# Reshaping a nanobody against a DUF488 protein

Our target was a DUF488 domain-containing protein from Nitrospirota, and our starting design was a 116-residue nanobody.

Target sequence: MRLITRSFDNIPPEDQGYTVYAISTTKPQRYRDVTILWLFVPTYDAQIEYNKTKDSNKLNERMITILKHRASAIEDWVKSNSNAKICLVCWENLASCHRKLVADAIREAGEKAGVSVIVDIG

Starting nanobody: QVQLVESGGGLVRTGGSLRLSCAASGSNSSFSLFKWYRQAPGLQREWIATIDDDDTVYYASSVEGRFTGSRENEETVYLYLNNLEPEDTAVYYCEVLDLVSNRFYWGQGTQVTVSS

The predicted pose of the binder on its target:
Amino acid sequence: MRLITRSFDNIPPEDQGYTVYAISTTKPQRYRDVTILWLFVPTYDAQIEYNKTKDSNKLNERMITILKHRASAIEDWVKSNSNAKICLVCWENLASCHRKLVADAIREAGEKAGVSVIVDIG
Amino acid sequence: QVQLVESGGGLVRTGGSLRLSCAASGSNSSFSLFKWYRQAPGLQREWIATIDDDDTVYYASSVEGRFTGSRENEETVYLYLNNLEPEDTAVYYCEVLDLVSNRFYWGQGTQVTVSS
């Protein structure tokens, strides 16, 4: 598996062969047709809390717990996508711990499943 | 193959109460984000509640204080309908997200009829 993470402003050109998924519940209008990959989207309460407090550290804590709960589903997803080139996108242009946390969870699932995962966090 | 079945609807008088159930099933599934909707005749489907993975429930203003959502387990949720009024007459639908298939599934609905 080849995995990259990007913001919506930095989606790679189509000729690079990445399948693009959003890991946020909202998308820019120009990207309304990008499939949301719900497996890596924060739970509804985590999103509401972040919108209220703007506390990125708390969102990261919630996301770690969410990804641990989803670990079996993530491992199955990694096995099913072992030969894929995947780009995960969300809104933040800064290195979001959410994108990094997701990438770390995918890499860990790959190690557990015996799947090679090459990661480029952007 | 995910199946989602609502139950518990029926005929009840104004001021009465009902408990609706939503049961999801499927091999190799991981269910998240249960939602309740209703559709009255001639109207658009209306969101009424969301039950999150941590058992937190969010309500539409039209039902807040009268309806209560809860989770029994990963596969089953309830909606308690209290102080029912004729305007609550609708088909009630459950929607669930399966994280493994990355798809939303709907049930067939359960009819709630509130008489005066």
């Amino acid at each position: 598996m080849r995995l990259i993470t990007r913001s919506f402003d930095n989606i790679p050109p189509e000729d690079q062969g990445y399948t693009v998924y959003a890991i946020s519940t909202t998308k820019p209008q120009r990207y309304r047709d990008v499939t949301i990959l719900w497996l890596f989207v924060p739970t509804y309460d985590a999103q509401i809390e972040y919108n209220k407090t703007k506390d990125s550290n708390k969102l990261n804590e919630r996301m770690i717990t969410i990804l641990k709960h989803r670990a079996s589903a993530i491992e199955d997803w990694v096995k099913s996508n072992s030969n894929a080139k995947i780009c995960l996108v969300c809104w933040e242009n800064l290195a979001s711990c959410h994108r990094k946390l997701v990438a770390d969870a995918i890499r860990e699932a790959g190690e557990k499943a015996g799947v090679s995962v090459i990661v480029d966090i952007g | 193959q995910v199946q989602l079945v609502e139950s518990g609807g029926g005929l009840v008088r104004t001021g009465g109460s009902l408990r609706l159930s939503c049961a999801a099933s499927g091999s190799n599934s991981s269910f998240s984000l249960f939602k309740w909707y209703r559709q009255a005749p001639g109207l658009q489907r209306e969101w009424i509640a969301t039950i999150d993975d941590d058992d937190t429930v969010y309500y539409a203003s039209s039902v807040e204080g009268r309806f209560t959502g809860s989770r029994e387990n990963e596969e089953t949720v309830y909606l308690y309908l209290n102080n029912l009024e004729p305007e609550d007459t609708a088909v009630y639908y459950c929607e669930v997200l399966d994280l493994v298939s990355n798809r939303f599934y709907w049930g067939q609905g359960t009819q709630v009829t509130v008489s005066s």

Numbering runs sequentially along each chain, without an antibody scheme. All structures and outcomes here came from models, and none was checked by experiment.

The nanobody sat on several helices and a neighbouring loop. Its CDR3 covered the target's loop: Leu97, Leu99 and Phe104 gathered around target Trp38, while Asn102 hydrogen-bonded to the backbone of target Ile36 and Trp38. Its CDR2 lay against target Thr43, Tyr44 and Asp45, with binder Asp53 and Asp54 forming salt bridges to target Arg70 and Arg62, respectively.

Each variant was built on, and compared with, the best design so far, which we'll call the template. Swaps always refer to nanobody residues.

## 1. Thr56 to Ala

We began in CDR2, where Thr56, swapped to Ala, had only grazed target Asp45. The swap was predicted to be helpful and entered the template. Alanine rested against Asp45, perhaps because a smaller side chain allowed a closer approach.

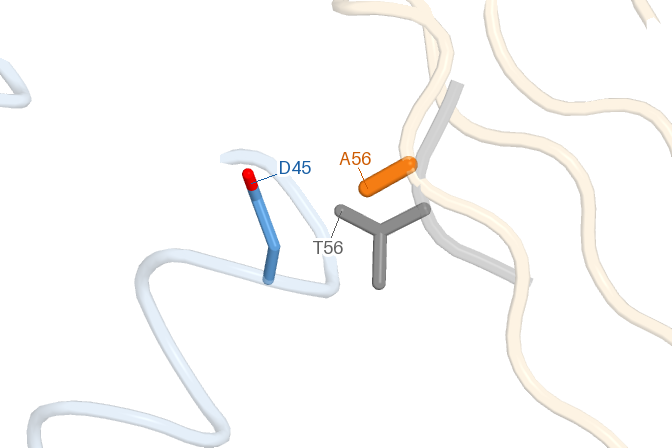
Thr56 to Ala beside target Asp45, with the old side chain gray, the new one orange and target residues blue. Each close-up shows one of several predicted models, with close polar atoms joined by dashes; only those that persist from model to model count as bonds in the text.

## 2. Phe104 to Met

Next, Phe104, which leaned on target Trp38, became Met. This variant scored below the template and was dropped. Methionine still reached Trp38, but a flexible chain probably matched the flat indole less well than a ring.

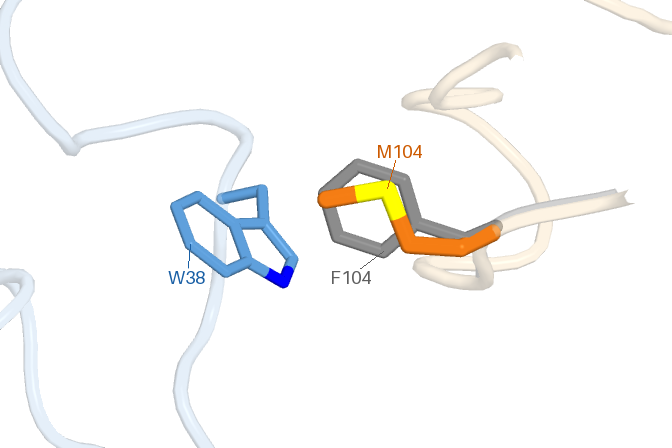
Phe104 to Met beside target Trp38.

## 3. Asp54 to Thr, Tyr58 to Thr, Leu97 to Tyr, Leu99 to Gln

Asp54 had paired with target Arg62, Tyr58 had covered target Tyr44, Asp45 and Ile48, and both leucines had touched target Trp38. Predicted binding was sharply reduced, and the template stayed. The nanobody could not be placed reliably, and this variant alone could not tell us which swap was responsible.

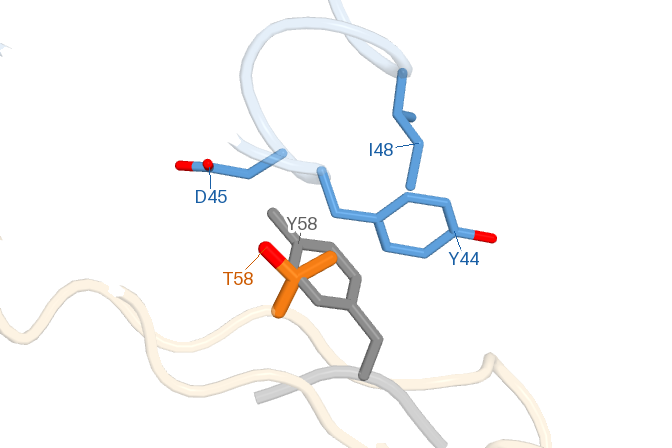
Tyr58 to Thr with target Tyr44, Asp45 and Ile48.

## 4. Leu97 to Tyr

Here Leu97, a neighbour of target Trp38, became Tyr on its own. The result was far inferior by the score and was discarded. Again no dependable pose emerged, possibly because the larger ring crowded Trp38. This swap could by itself account for the previous result.

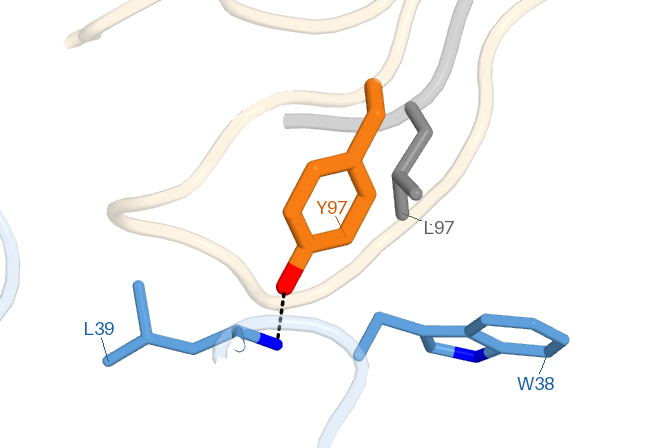
Leu97 to Tyr near target Trp38 and Leu39.

## 5. Ser32 to Ala, Tyr58 to Thr

Ser32 in CDR1 had brushed target Arg70, while Tyr58 had spanned target Tyr44, Asp45 and Ile48. Together the swaps improved predicted binding, and both were carried forward. Ala32 made no lasting contact and Thr58 kept only Tyr44, but binder Asp53 now met target His69 and gained a backbone hydrogen bond with it. Trimming these side chains may have let CDR2 settle differently.

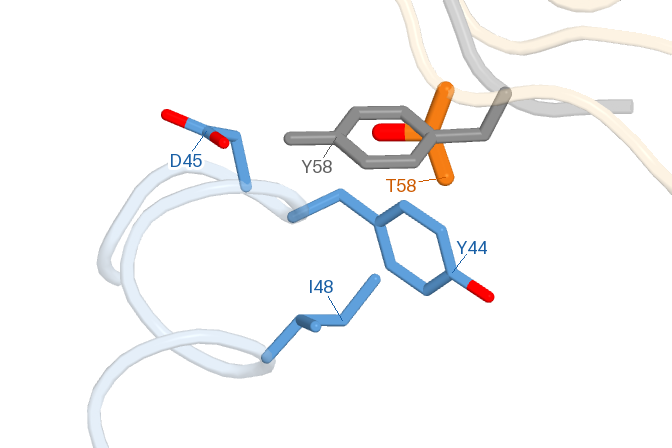
Tyr58 to Thr beside target Tyr44, Asp45 and Ile48.

## 6. Leu97 to Ile, Phe104 to Tyr

Both Leu97 and Phe104 had pressed against target Trp38. Replacing them with Ile and Tyr was predicted to be harmful, so we kept the template. Both newcomers touched Trp38, and Tyr104 even hydrogen-bonded to it, but binder Asp53 lost target His69. Small changes here may have shifted the whole nanobody.

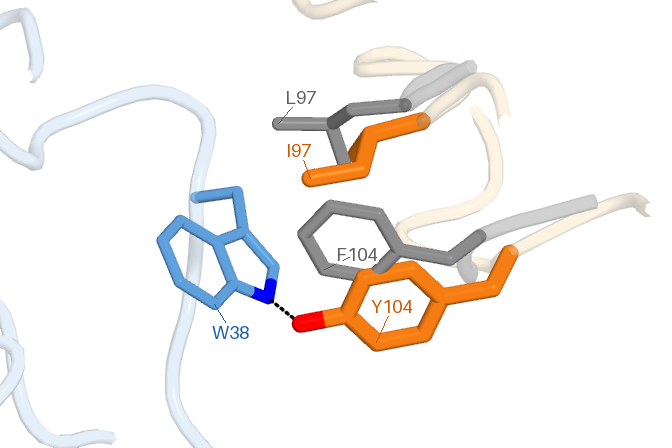
Leu97 to Ile and Phe104 to Tyr around target Trp38.

## 7. Asp53 to Ser, Asn102 to Glu

Asp53 had engaged target His69 and Arg70, and Asn102 had bonded to the target loop's backbone. The variant fell far below the template in score and went no further. Its placement was uncertain. Serine lacks the charge for a salt bridge, and glutamate lacks asparagine's hydrogen-bond donor, so either could have mattered.

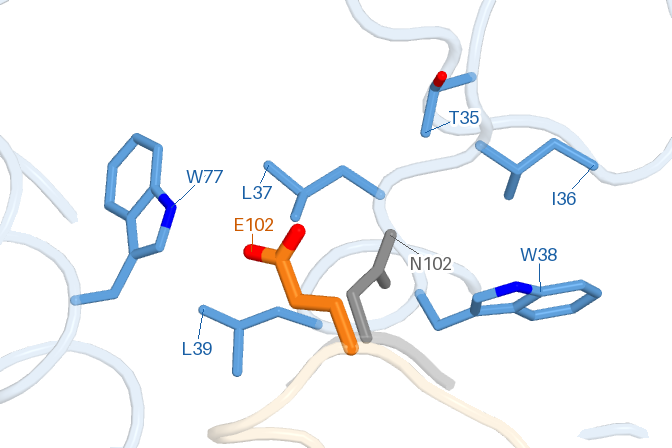
Asn102 to Glu, overlaid on the earlier pose, near target Ile36, Leu37 and Trp38.

## 8. Asp52 to Ser

Asp52 had touched target Thr43 and Tyr44 and bonded to the backbone of Tyr44 and Asp45. Serine was predicted to be harmless, scoring about level, and the template stood. It kept Thr43 and hydrogen-bonded to Asp45. Binder Leu99 gained target Ala73, while binder Thr50, Ala56 and Thr58 lost contacts. Removing a negative charge near Asp45 may have offset those losses.

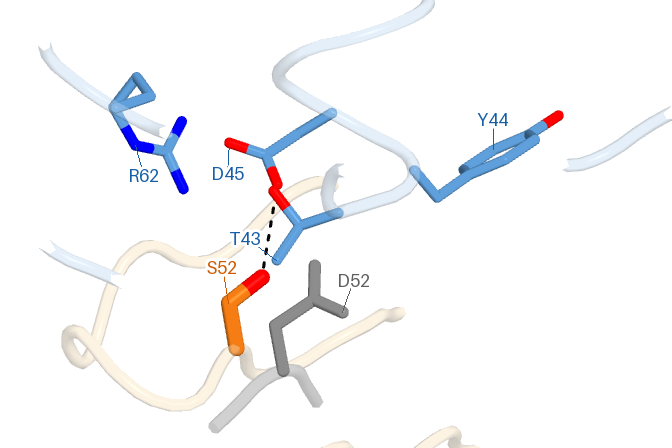
Asp52 to Ser with target Thr43, Tyr44 and Asp45.

## 9. Thr50 to Phe, Asn102 to Phe

Thr50 had rested on target Tyr44, and Asn102 had held the backbone of target Ile36 and Trp38. With Phe at both positions, predicted binding dropped steeply, and neither swap was kept. No clear pose was found. The rings may have been too bulky, and Phe102 could not supply side-chain hydrogen bonds.

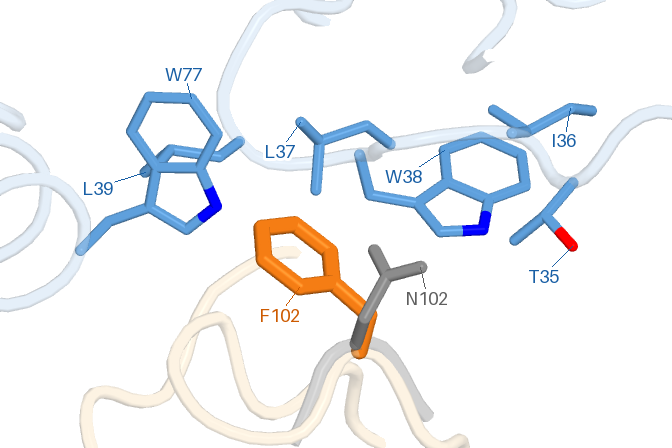
Asn102 to Phe, overlaid on the earlier pose, near target Ile36, Leu37 and Trp38.

## 10. Asp52 to Thr, Asp53 to Ser, Asp54 to Leu, Asn102 to Val

The aspartates had contacted target Tyr44, Arg70 and Arg62, respectively, and Asn102 the target loop. This combination was predicted to be very harmful and was set aside. The model could not settle on an arrangement, plausibly because polar anchors in both CDR2 and CDR3 went at once.

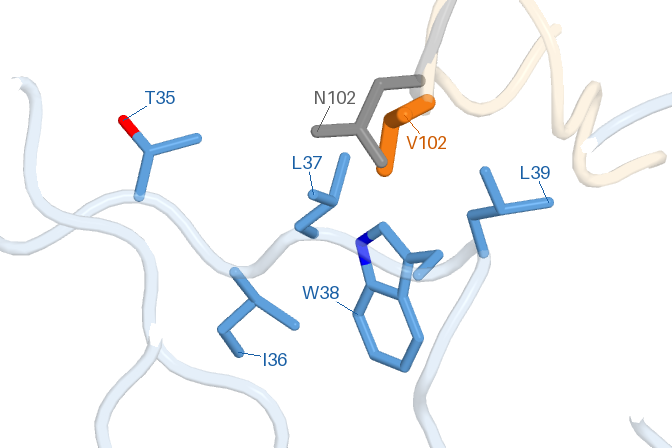
Asn102 to Val, overlaid on the earlier pose, near target Ile36, Leu37 and Trp38.

## 11. Leu33 to Ile, Asp98 to Phe

Neither Leu33 in CDR1 nor Asp98 in CDR3 had consistently touched the target. The variant proved superior by the score and became the template. Ile33 only skimmed target Arg70 and Phe98 had no stable partner, but binder Phe31 now lay against target His69, Arg70 and Ala73. Binder Asp54 lost its salt bridge, and Asp53 its packing against His69. The benefit was probably indirect, through loop shape.

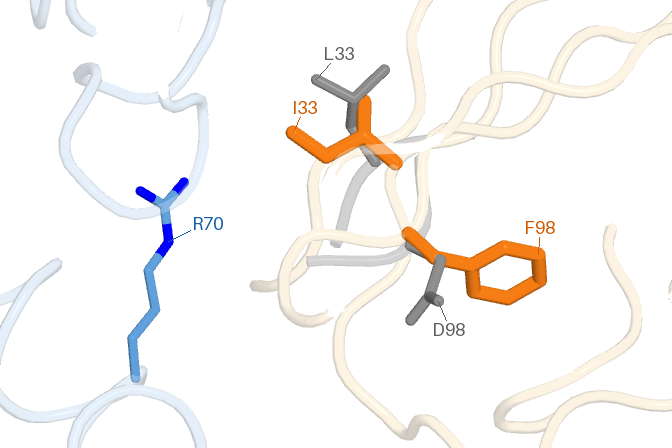
Leu33 to Ile and Asp98 to Phe, with target Arg70.

## 12. Asp53 to Tyr

Asp53, with its backbone hydrogen bond to target His69 and salt bridge to Arg70, became Tyr. Predicted binding was greatly reduced, leaving the template in place. The ring lay against both residues but made neither polar link, and binder Thr50 and Asp52 loosened from target Tyr44. Packing apparently could not replace the charge pairing.

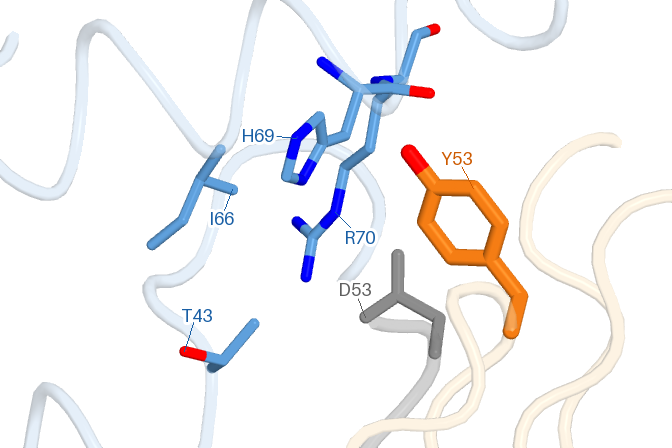
Asp53 to Tyr near target His69 and Arg70.

## 13. Ser30 to Ala, Phe34 to Lys, Asp52 to Ser, Asp54 to Met

Ser30 and Phe34 had no regular target partners. Asp52 had held target Thr43, Tyr44 and Asp45, Asp54 had touched target His69, and both lay near Asp45's negative charge. The variant scored above the template and replaced it.

Ala30 and Lys34 stayed out of contact, Ser52 kept Thr43, and Met54 lay across target Ile66 and His69. Binder Asn28 gained a hydrogen bond to target Asp76, and binder Val100 reached Asp76 and Trp77. Less repulsion and more nonpolar contact may both have helped, though no single swap could be credited.

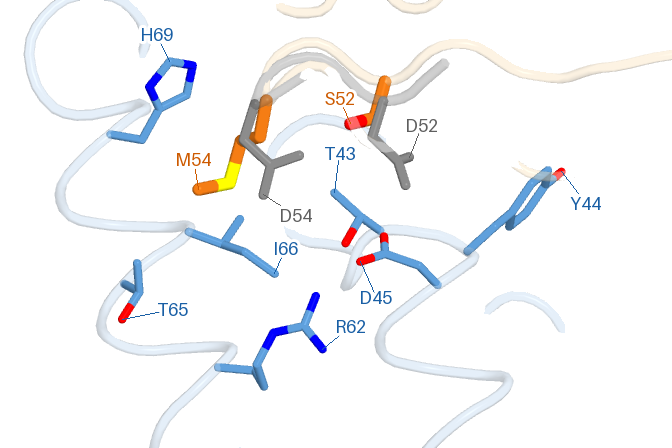
Asp52 to Ser and Asp54 to Met near target Thr43, Asp45, Ile66 and His69.

## 14. Thr50 to Ser, Leu97 to Lys, Leu99 to Trp, Asn102 to Tyr

Thr50 by now had no firm contact, whereas Leu97, Leu99 and Asn102 all met the target loop at Trp38. By the score this variant was much inferior, and it was abandoned. No trustworthy pose remained. Added charge and bulk likely disrupted the fit around that tryptophan.

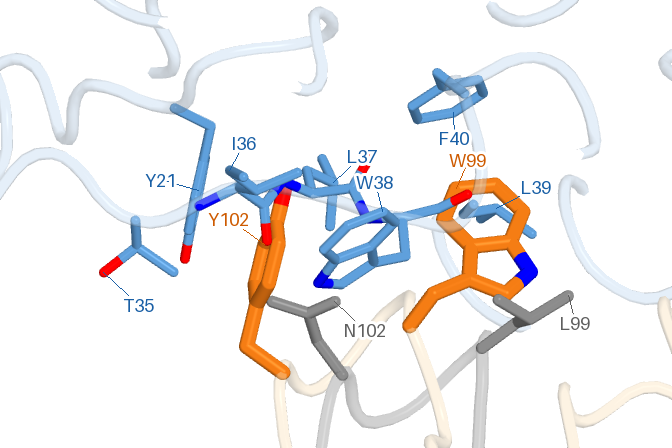
Leu99 to Trp and Asn102 to Tyr, overlaid on the earlier pose, near target Ile36, Trp38 and Leu39.

## 15. Asp53 to Thr, Leu99 to Ala

Asp53 had paired with target Arg70, and Leu99 had bridged target Trp38, Leu39 and Arg70. The swaps were predicted to be strongly harmful and were not retained. The binding position became unclear, perhaps because a salt bridge and a hydrophobic filler were removed together.

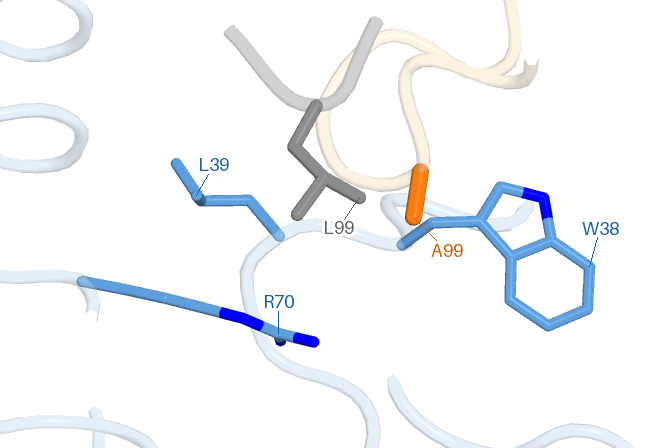
Leu99 to Ala, overlaid on the earlier pose, with target Trp38, Leu39 and Arg70.

## 16. Asp53 to Thr, Met54 to Gln, Ala56 to Tyr, Thr58 to Asn

Asp53 had held target His69 and Arg70, Met54 had covered target Ile66 and His69, Ala56 had met target Asp45, and Thr58 had lightly touched Tyr44 and its neighbours. The variant scored far below the template, which remained. Tyr56 and Asn58 contacted Asp45 and Tyr44, but Thr53 merely brushed His69, Gln54 missed Ile66, and binder Ser52 left target Thr43. The missing salt bridge probably contributed.

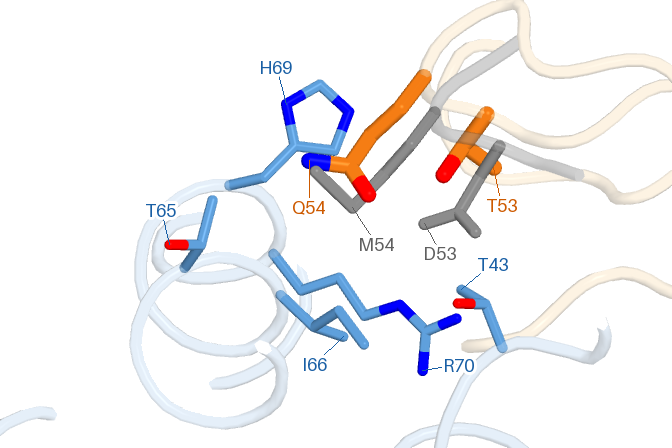
Asp53 to Thr and Met54 to Gln near target Ile66, His69 and Arg70.

## What this target wants

The best design was variant 13, which scored far above the start and had a confidently modelled interface. It carried Ala30, Ala32, Ile33, Lys34, Ser52, Met54, Ala56, Thr58 and Phe98.

Final nanobody: QVQLVESGGGLVRTGGSLRLSCAASGSNSAFAIKKWYRQAPGLQREWIATISDMDAVTYASSVEGRFTGSRENEETVYLYLNNLEPEDTAVYYCEVLFLVSNRFYWGQGTQVTVSS

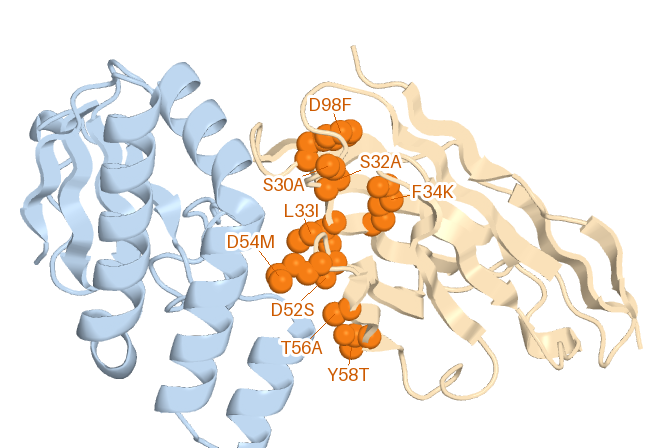
The final complex, with the target pale blue, the nanobody pale orange and side chains that differ from the start as orange spheres.

The predictions favored surrounding target Trp38 with binder Leu97, Leu99 and Phe104, with Asn102 bonding to the adjacent backbone. They also favored binder Asp53 opposite target Arg70. Every variant that replaced residue 53, 99 or 102 scored far lower, although only position 53 was changed alone.

Along the helices, the favored design placed nonpolar Phe31, Met54 and Val100 against target Ile66, His69, Ala73 and Trp77, with Asn28 bonding to target Asp76. Near target Tyr44 and Asp45, it used small, uncharged residues at 52, 56 and 58.

The predictions argued against extra bulk at 97, a flexible chain at 104, and giving up the charge at 53, even in exchange for more packing.